User: How can a nanobody grip a mostly helical surface where greasy side chains lie among charged ones? The target is a YbjN domain-containing protein from Cupriavidus.

Target: MNQYAEQFKDFLEKALADPELAAVAQPGQDFEADSFRCFALQTVYGTVLIDTSYGFVNSRFVSIVTFSWLRKLGEGDLQKAVVLTVYLNQHGAMTIDSDGSFQWAFGRDDAQDKELAWRVLGHLFMGIEAQLSRLTTSF

Starting nanobody: QVQLQESGGGLVQAGGSLRLSCAASGSTLSKAIMGWYRQAPGKQREFVAISGARISKPAGSVKGRFTISRDNAKNTVYLQMNSLEPEDTAVYYCNVFFRSGNYWGQGTQVTVSA

A model of the two together, with the target as the first chain:
């Protein structure tokens, strides 16, 4: 995990220590299954894996944080669906879309970080709900 | 601008029922993620239930007694509380996630007498 992805992980874990956020999402055990490093959230919607990688947004190098919802479909079957992507720049700022706005700085202020963590969780849960809609309408 | 208004709280005897309402204005609830939290005197705010368009999840402590639902036409989310116990006494807060942000209501008092 690169230093910006580690800073994002630290931001999120610290914010999730707040009892209000902890009630809906908590850090889980780290996984090393099929990426350089990933970690997990245990949420009210189930387990979410967080993978990190590199990429480009508007021709600028970024860290990519991918949230994948785990769904057990039957005995031994485990489905992994991407439900949220967060992009991090070199200045400790993030965007949830790929337009390169990078308007949300993290790890600087506890109150701002709590609000930002709520925003991340909200988009995460909306992404899971959208994935469920696709499954129910894909017949 | 998004605003949330809770209603339906009050005094009820143990074993009774209440339905809390949270009416949203300034944005529609159809794709929002909604929740209810509560805070008893001297305690931390506690998760009660969460609902999206497809899935609702009550907290384990209220499973089978409380049901979260929504009416998109009225832009309102509900918490149906049955078999109330004195330990359910708290201020109940509506919480709604829109793409524009996370919002909280002002709270409504529920008091359950023995």
């Amino acid at each position: 995990m690169n230093q910006y992805a580690e800073q994002f992980k630290d931001f999120l874990e610290k914010a999730l220590a707040d009892p209000e956020l902890a009630a809906v999402a908590q850090p889980g055990q780290d996984f090393e299954a099929d990426s350089f490093r990933c970690f997990a959230l245990q949420t009210v919607y189930g387990t979410v894996l967080i993978d990190t990688s590199y990429g480009f947004v508007n021709s600028r190098f970024v860290s990519i944080v991918t949230f994948s919802w785990l769904r057990k479909l039957g005995e031994g079957d485990l489905q992994k669906a991407v439900v949220l992507t967060v992009y991090l720049n070199q200045h400790g700022a993030m965007t949830i879309d790929s337009d390169g706005s990078f308007q949300w700085a993290f790890g600087r202020d506890d109150a701002q970080d709590k609000e930002l963590a709520w925003r991340v969780l909200g988009h995460l849960f909306m992404g899971i709900e959208a994935q469920l809609s696709r499954l129910t309408t894909s017949f | 601008q998004v605003q949330l208004q809770e209603s339906g709280g009050g005094l009820v005897q143990a074993g009774g029922s209440l339905r809390l309402s949270c009416a949203a204005s300034g944005s529609t609830l159809s794709k929002a993620i909604m929740g209810w939290y509560r805070q008893a005197p001297g305690k931390q705010r506690e998760f009660v239930a969460i609902s999206g368009a497809r899935i609702s999840k009550p907290a384990g402590s209220v499973k089978g007694r409380f049901t979260i639902s929504r009416d998109n036409a009225k832009n309102t989310v509900y918490l149906q509380m049955n078999s109330l116990e004195p330990e359910d006494t708290a201020v109940y807060y509506c919480n709604v996630f829109f793409r524009s942000g996370n919002y909280w209501g002002q709270g409504t008092q529920v008091t359950v007498s023995a």

Reply: It has to cover the hydrophobic surface while leaving polar groups access to water or a partner. All structures and binding effects here are computed, with no experimental test. Numbering runs sequentially along each chain, not by an antibody scheme.

User: The binder's Ile33, in CDR1, touches target Phe125, Met126 and Glu129, while the backbone of Gly52, in CDR2, hydrogen-bonds to target Tyr45 and Glu129. Is I33L/G52Y tighter or looser than the start?

Reply: Far looser, by prediction. No reliable binding pose emerges. Tyrosine may crowd the loop, but the two swaps' effects cannot be separated.

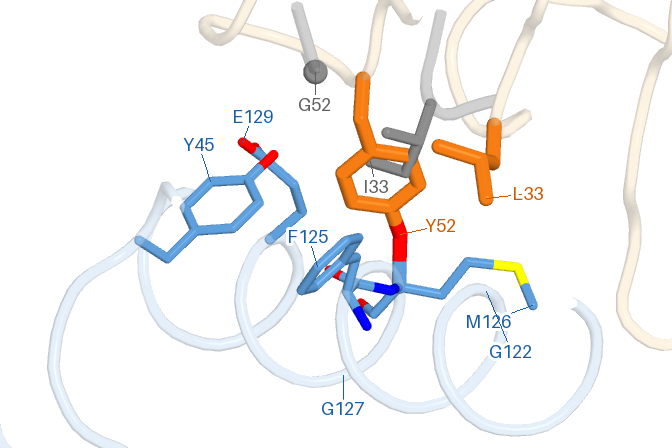
I33L/G52Y near target Tyr45, Phe125, Met126 and Glu129, with old side chains gray, new ones orange and target residues blue. Throughout, dashed lines are the polar contacts of just the one model drawn; only those that persist from model to model count as bonds in the text.

User: In CDR2, Arg54 touches target Leu132, hydrogen-bonds to Ser133 and bonds to Glu129 through its backbone. Does R54G leave binding better or worse than the start?

Reply: Worse, as modeled, and the pose is uncertain. Glycine probably gives up packing against the helix and loosens the loop.

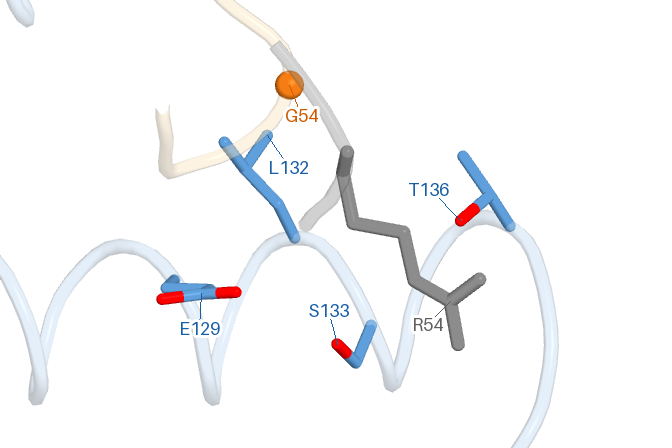
R54G beside target Glu129, Leu132, Ser133 and Thr136.

User: CDR2's Ile50 meets target Val44, Tyr45 and Phe125; its Ile55 meets Tyr45, Leu132 and Glu129. Which describes I50T/I55L, stronger or weaker than the start?

Reply: A weaker predicted binder, with no dependable placement. Threonine may be too polar for this patch, or leucine the wrong shape.

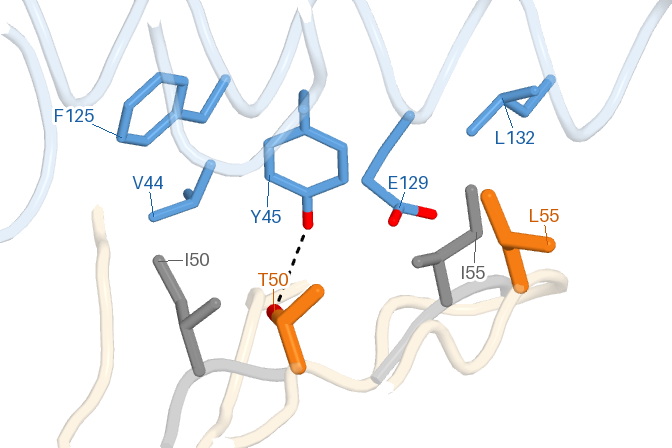
I50T/I55L with target Val44, Tyr45, Phe125 and Leu132.

User: I need at least the starting affinity. Does G52A, where the backbone meets target Tyr45 and Glu129, clear that bar?

Reply: No, it is predicted to fall short, and its pose is unresolved. Even a methyl group seems unwelcome, suggesting a tight space or a backbone turn that favors glycine.

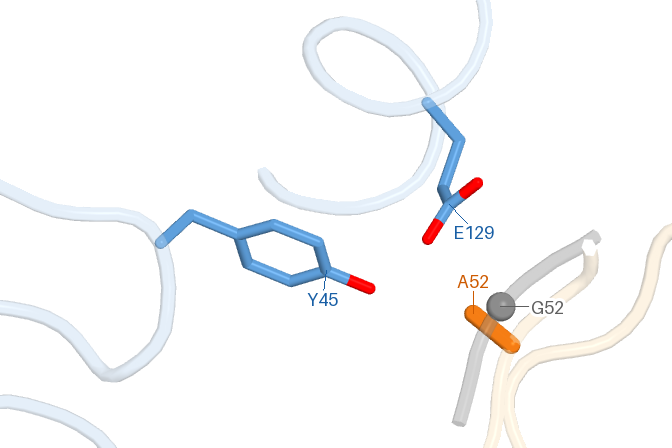
G52A beside target Tyr45 and Glu129.

User: R54F replaces the arginine lying against target Leu132 and Ser133. Is this mutant tighter or looser than the start?

Reply: Tighter in the prediction, making it the best design so far. Phe54 loses the Ser133 hydrogen bond, keeps the backbone bond to Glu129, and lies across Glu129, Leu132, Ser133 and Thr136. Broader nonpolar coverage of the target helix probably outweighs the loss.

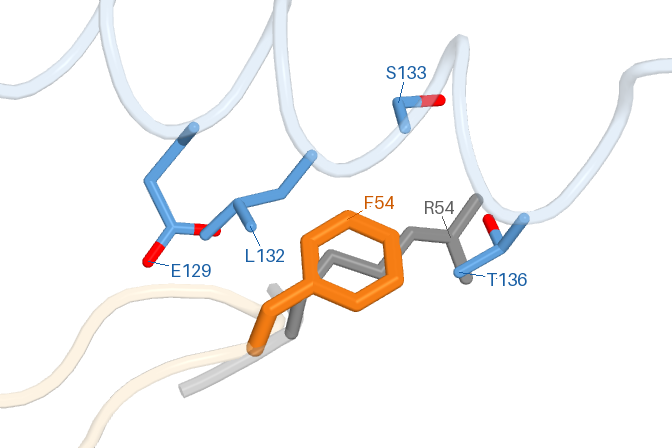
R54F with target Glu129, Leu132, Ser133 and Thr136.

User: Tell me whether F54L, replacing that ring on the helix, binds better or worse than the best design so far.

Reply: Worse, as computed. Leu54 keeps the backbone bond but rests only against target Leu132, so hydrophobicity without the ring's breadth seems insufficient.

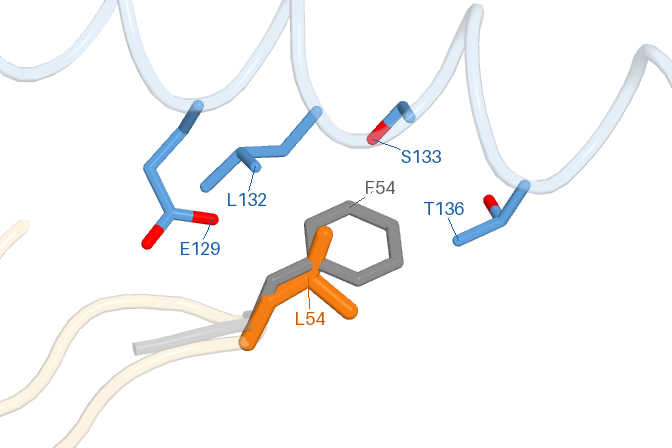
F54L facing target Glu129, Leu132, Ser133 and Thr136.

User: Phe98, in CDR3, only grazes target Met126. Is F98D a stronger or weaker binder than the R54F design?

Reply: A much stronger one, by prediction, so the swap is kept. Asp98 merely brushes target Gly122. Elsewhere, binder Lys57 gains a hydrogen bond to target Val44's backbone, binder Ile55 reaches Val44, and binder Ile50 trades Phe125 for Val24, while some framework packing disappears. Local contacts do not explain the gain; removing the bulky ring may let the binder settle differently.

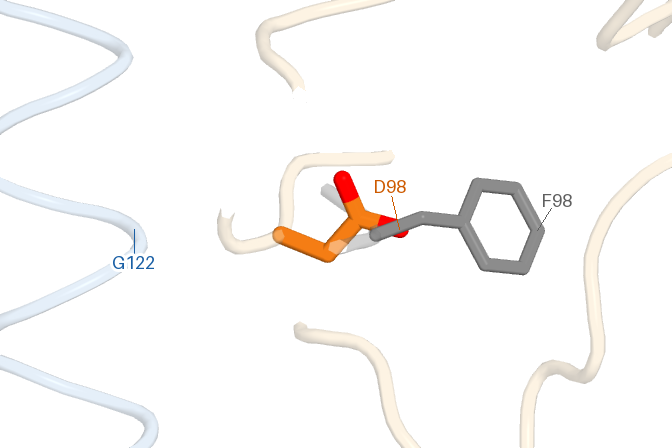
F98D near target Gly122.

User: F54Y adds a hydroxyl to the ring covering target Leu132 and Ser133. Does it at least match the best design so far, R54F/F98D?

Reply: No, its predicted binding falls far short. Tyr54 keeps the packing and adds a hydrogen bond to Ser133, but binder Ile55's contact and Lys57's bond with target Val44 vanish. Accommodating the hydroxyl may shift the loop at a cost the new bond cannot repay.

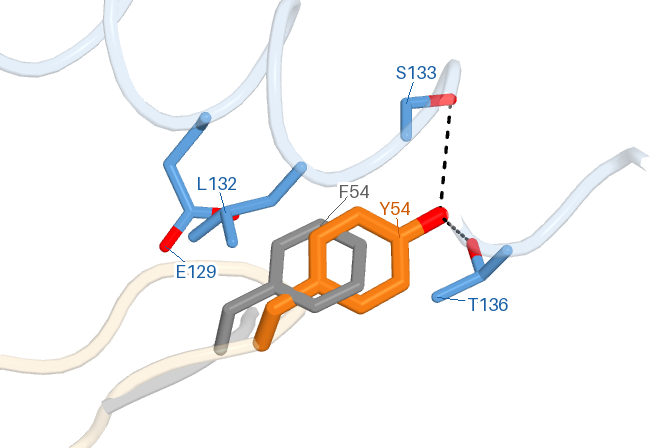
F54Y against target Glu129, Leu132, Ser133 and Thr136.

User: CDR1's Lys31 scarcely reaches target Met126. Is K31Y tighter or looser than the best design so far?

Reply: Much looser, as modeled. Tyr31 is equally peripheral, so its own contacts explain little. The same Val44 interactions are lost, hinting at an indirect shift.

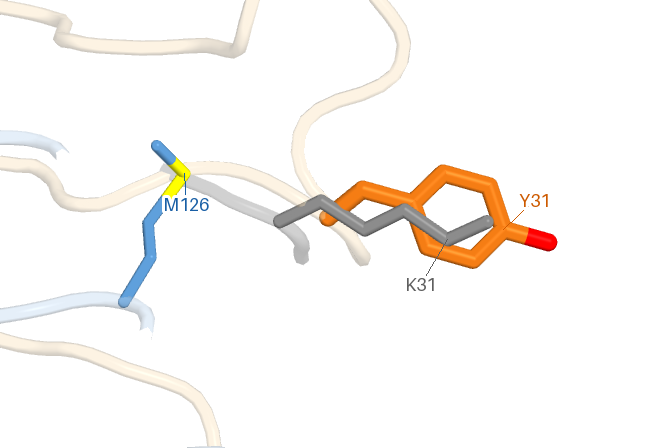
K31Y near target Met126.

User: CDR2's Lys57 touches target Val44 and hydrogen-bonds to its backbone. Does K57I bind better or worse than R54F/F98D?

Reply: Far worse, by prediction. Ile57 contacts target Val44 and Tyr45, but its side chain cannot donate a hydrogen bond, and framework Tyr37 loses its bond to target Glu20. Added hydrophobic contact apparently does not compensate.

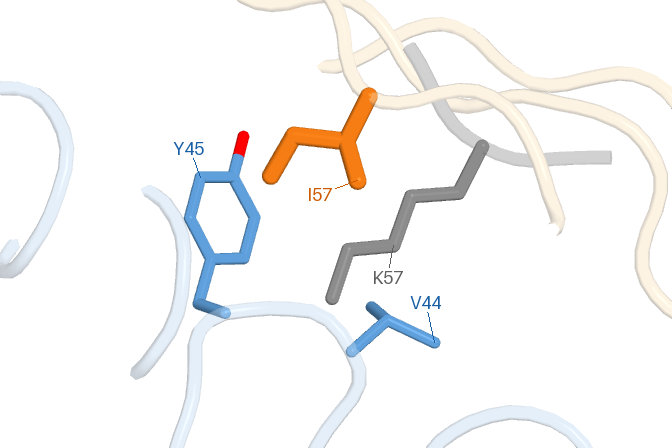
K57I beside target Val44 and Tyr45.

User: In CDR2, Ala53's backbone bonds to target Glu129, and Ile55 now rests on target Val44 and Tyr45. Is A53R/I55N stronger or weaker than the best design so far?

Reply: Weaker, as computed. Arg53 keeps the backbone bond. Asn55 touches Tyr45 and bonds to Val44's backbone, while binder Lys57 loses its bond there. Exchanging one bond for another while shedding a greasy side chain may be a poor trade, though Arg53 could also contribute.

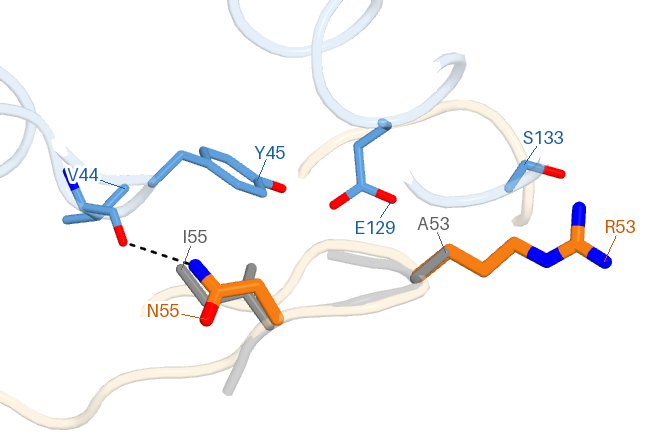
A53R/I55N with target Val44, Tyr45, Glu129 and Ser133.

User: CDR3's Phe97 sits against target Trp118, Leu121, Gly122 and Phe125. Is F97H at least as good as R54F/F98D?

Reply: No, it is expected to bind far more weakly. His97 touches only target Arg119 and Gly122. The smaller, more polar ring probably suits this hydrophobic stretch poorly.

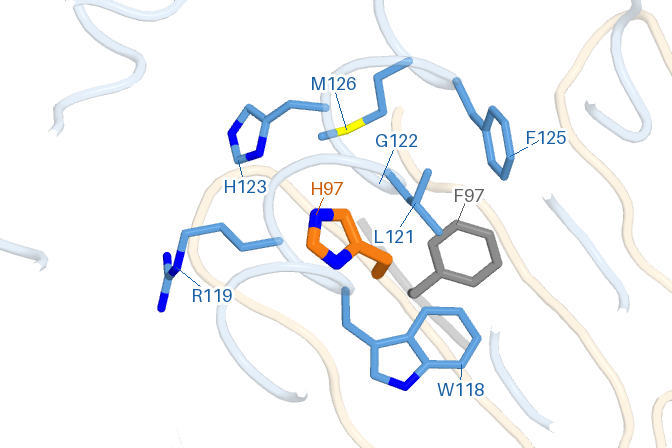
F97H among target Trp118, Arg119, Leu121, Gly122 and Phe125.

User: Binder Ile55 lies on target Val44 and Tyr45, and binder Asp98 skims Gly122. Is I55M/D98H tighter or looser than the best design so far?

Reply: Tighter, by prediction, and both swaps carry forward. Met55 keeps the same partners, His98 rests against target Met126, and framework Trp104 gains target Trp118. Binder Phe97 trades Leu121 and Gly122 for Val24. Methionine's flexibility or histidine's reach could help, but neither is isolated.

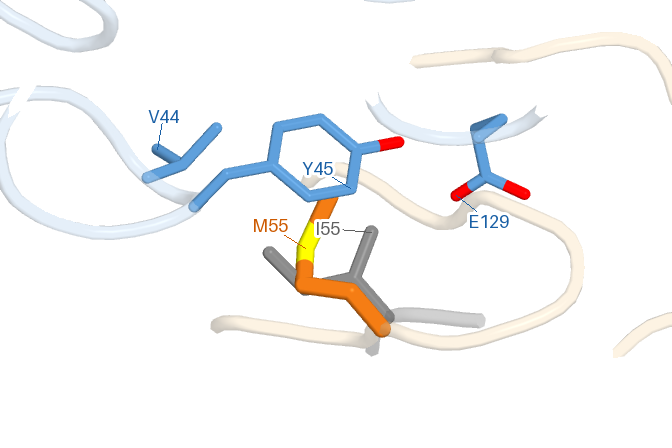
The I55M swap beside target Val44, Tyr45 and Glu129.

User: In CDR3, Arg99 lies along target His123 and Met126, with backbone bonds to Arg119 and His123, and Gly101 just brushes target Arg119. Does R99K/G101K bind better or worse than this new best design?

Reply: Far worse, as modeled, with no trustworthy pose. Losing arginine's flat end group or glycine's backbone freedom could disrupt the loop, as could extra positive charge near Arg119.

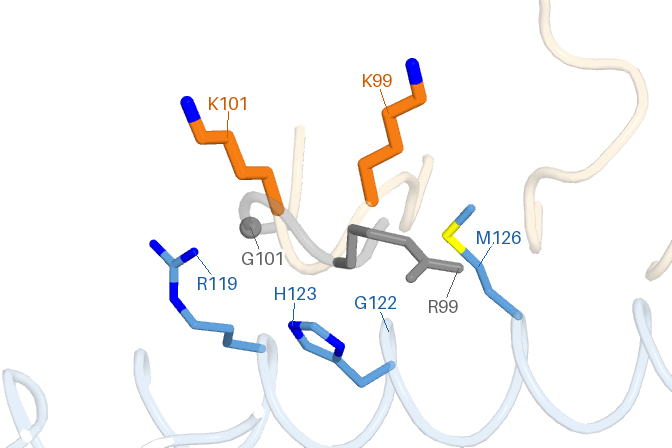
R99K/G101K laid onto the earlier design's pose, near target Arg119, His123 and Met126.

User: CDR3's Asn102 touches target Trp118. Does N102Y match or beat the best design so far?

Reply: No, the prediction puts it behind. Tyr102 still meets Trp118, but binder Phe97 exchanges Val24 and Phe125 for Gly122, and binder His98 leaves Met126. The larger ring may displace its loop neighbors.

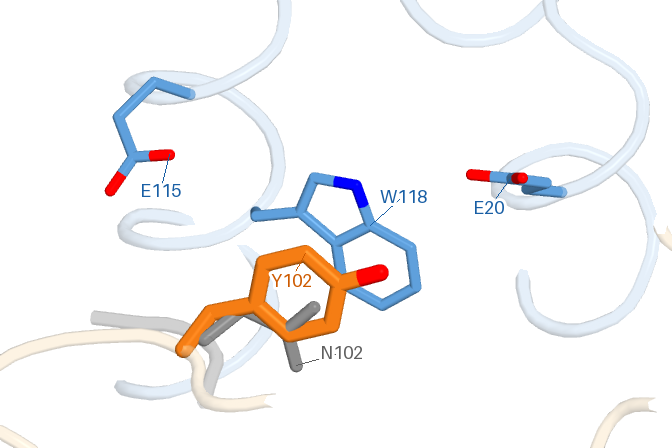
N102Y with target Glu20, Glu115 and Trp118.

User: Binder Met55 covers target Val44 and Tyr45. Is the M55Y mutant tighter or looser than the best design so far?

Reply: Looser, as computed. Tyr55 retains both partners and adds a hydrogen bond to Val44's backbone, yet binder His98 loses Met126. A rigid ring may seat the binder less well than a flexible chain.

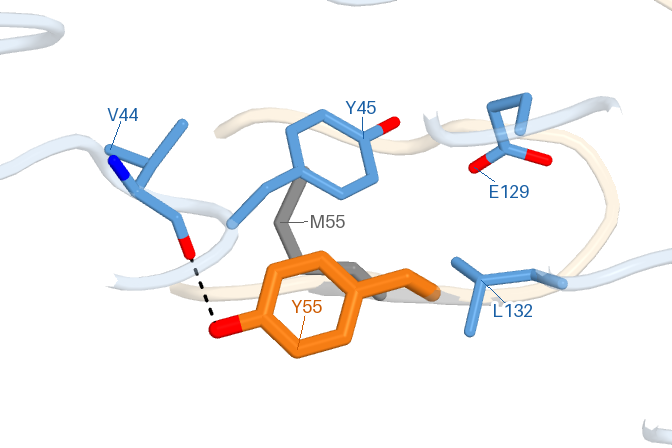
M55Y near target Val44, Tyr45, Glu129 and Leu132.

User: Which design comes out best overall?

Reply: The R54F/I55M/F98H mutant, predicted to bind far better than the start, with a confidently modeled interface.

Its sequence: QVQLQESGGGLVQAGGSLRLSCAASGSTLSKAIMGWYRQAPGKQREFVAISGAFMSKPAGSVKGRFTISRDNAKNTVYLQMNSLEPEDTAVYYCNVFHRSGNYWGQGTQVTVSA

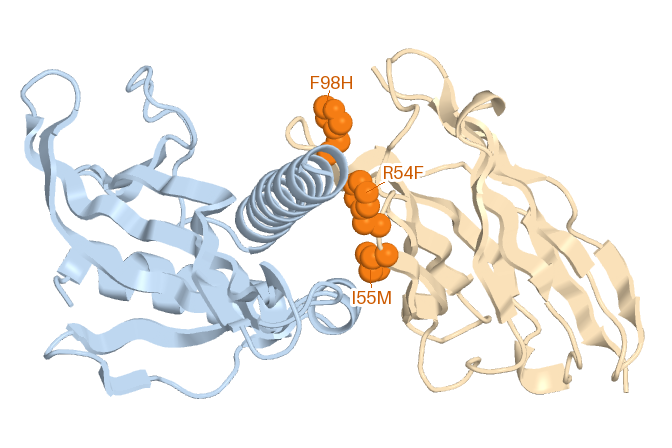
The final complex, with the target pale blue, the binder pale orange and side chains that differ from the start as orange spheres.

User: What does this target want from a binder?

Reply: The predictions favor nonpolar coverage supported by backbone hydrogen bonds. That means binder Phe54 across the target helix around Leu132, Phe97 against target Val24, Trp118 and Phe125, and a nonaromatic hydrophobe such as Met55 on target Val44 and Tyr45. At binder position 98, aspartate, or histidine alongside Met55, fares better than phenylalanine.

They also favor keeping the binder's tiny Gly52, along with Lys31, Lys57 and Asn102. Its Ile33, Ile50 and Arg99 supply further packing, though they change only in paired swaps. The CDR2 backbone bonds to target Glu129, and framework Arg45 forms a salt bridge with target Glu20.

They disfavor shrinking residue 54, histidine at 97, and tyrosine at 31, 54, 55 or 102. An added hydrogen bond can accompany weaker predicted binding, so each swap needs judging across the whole interface.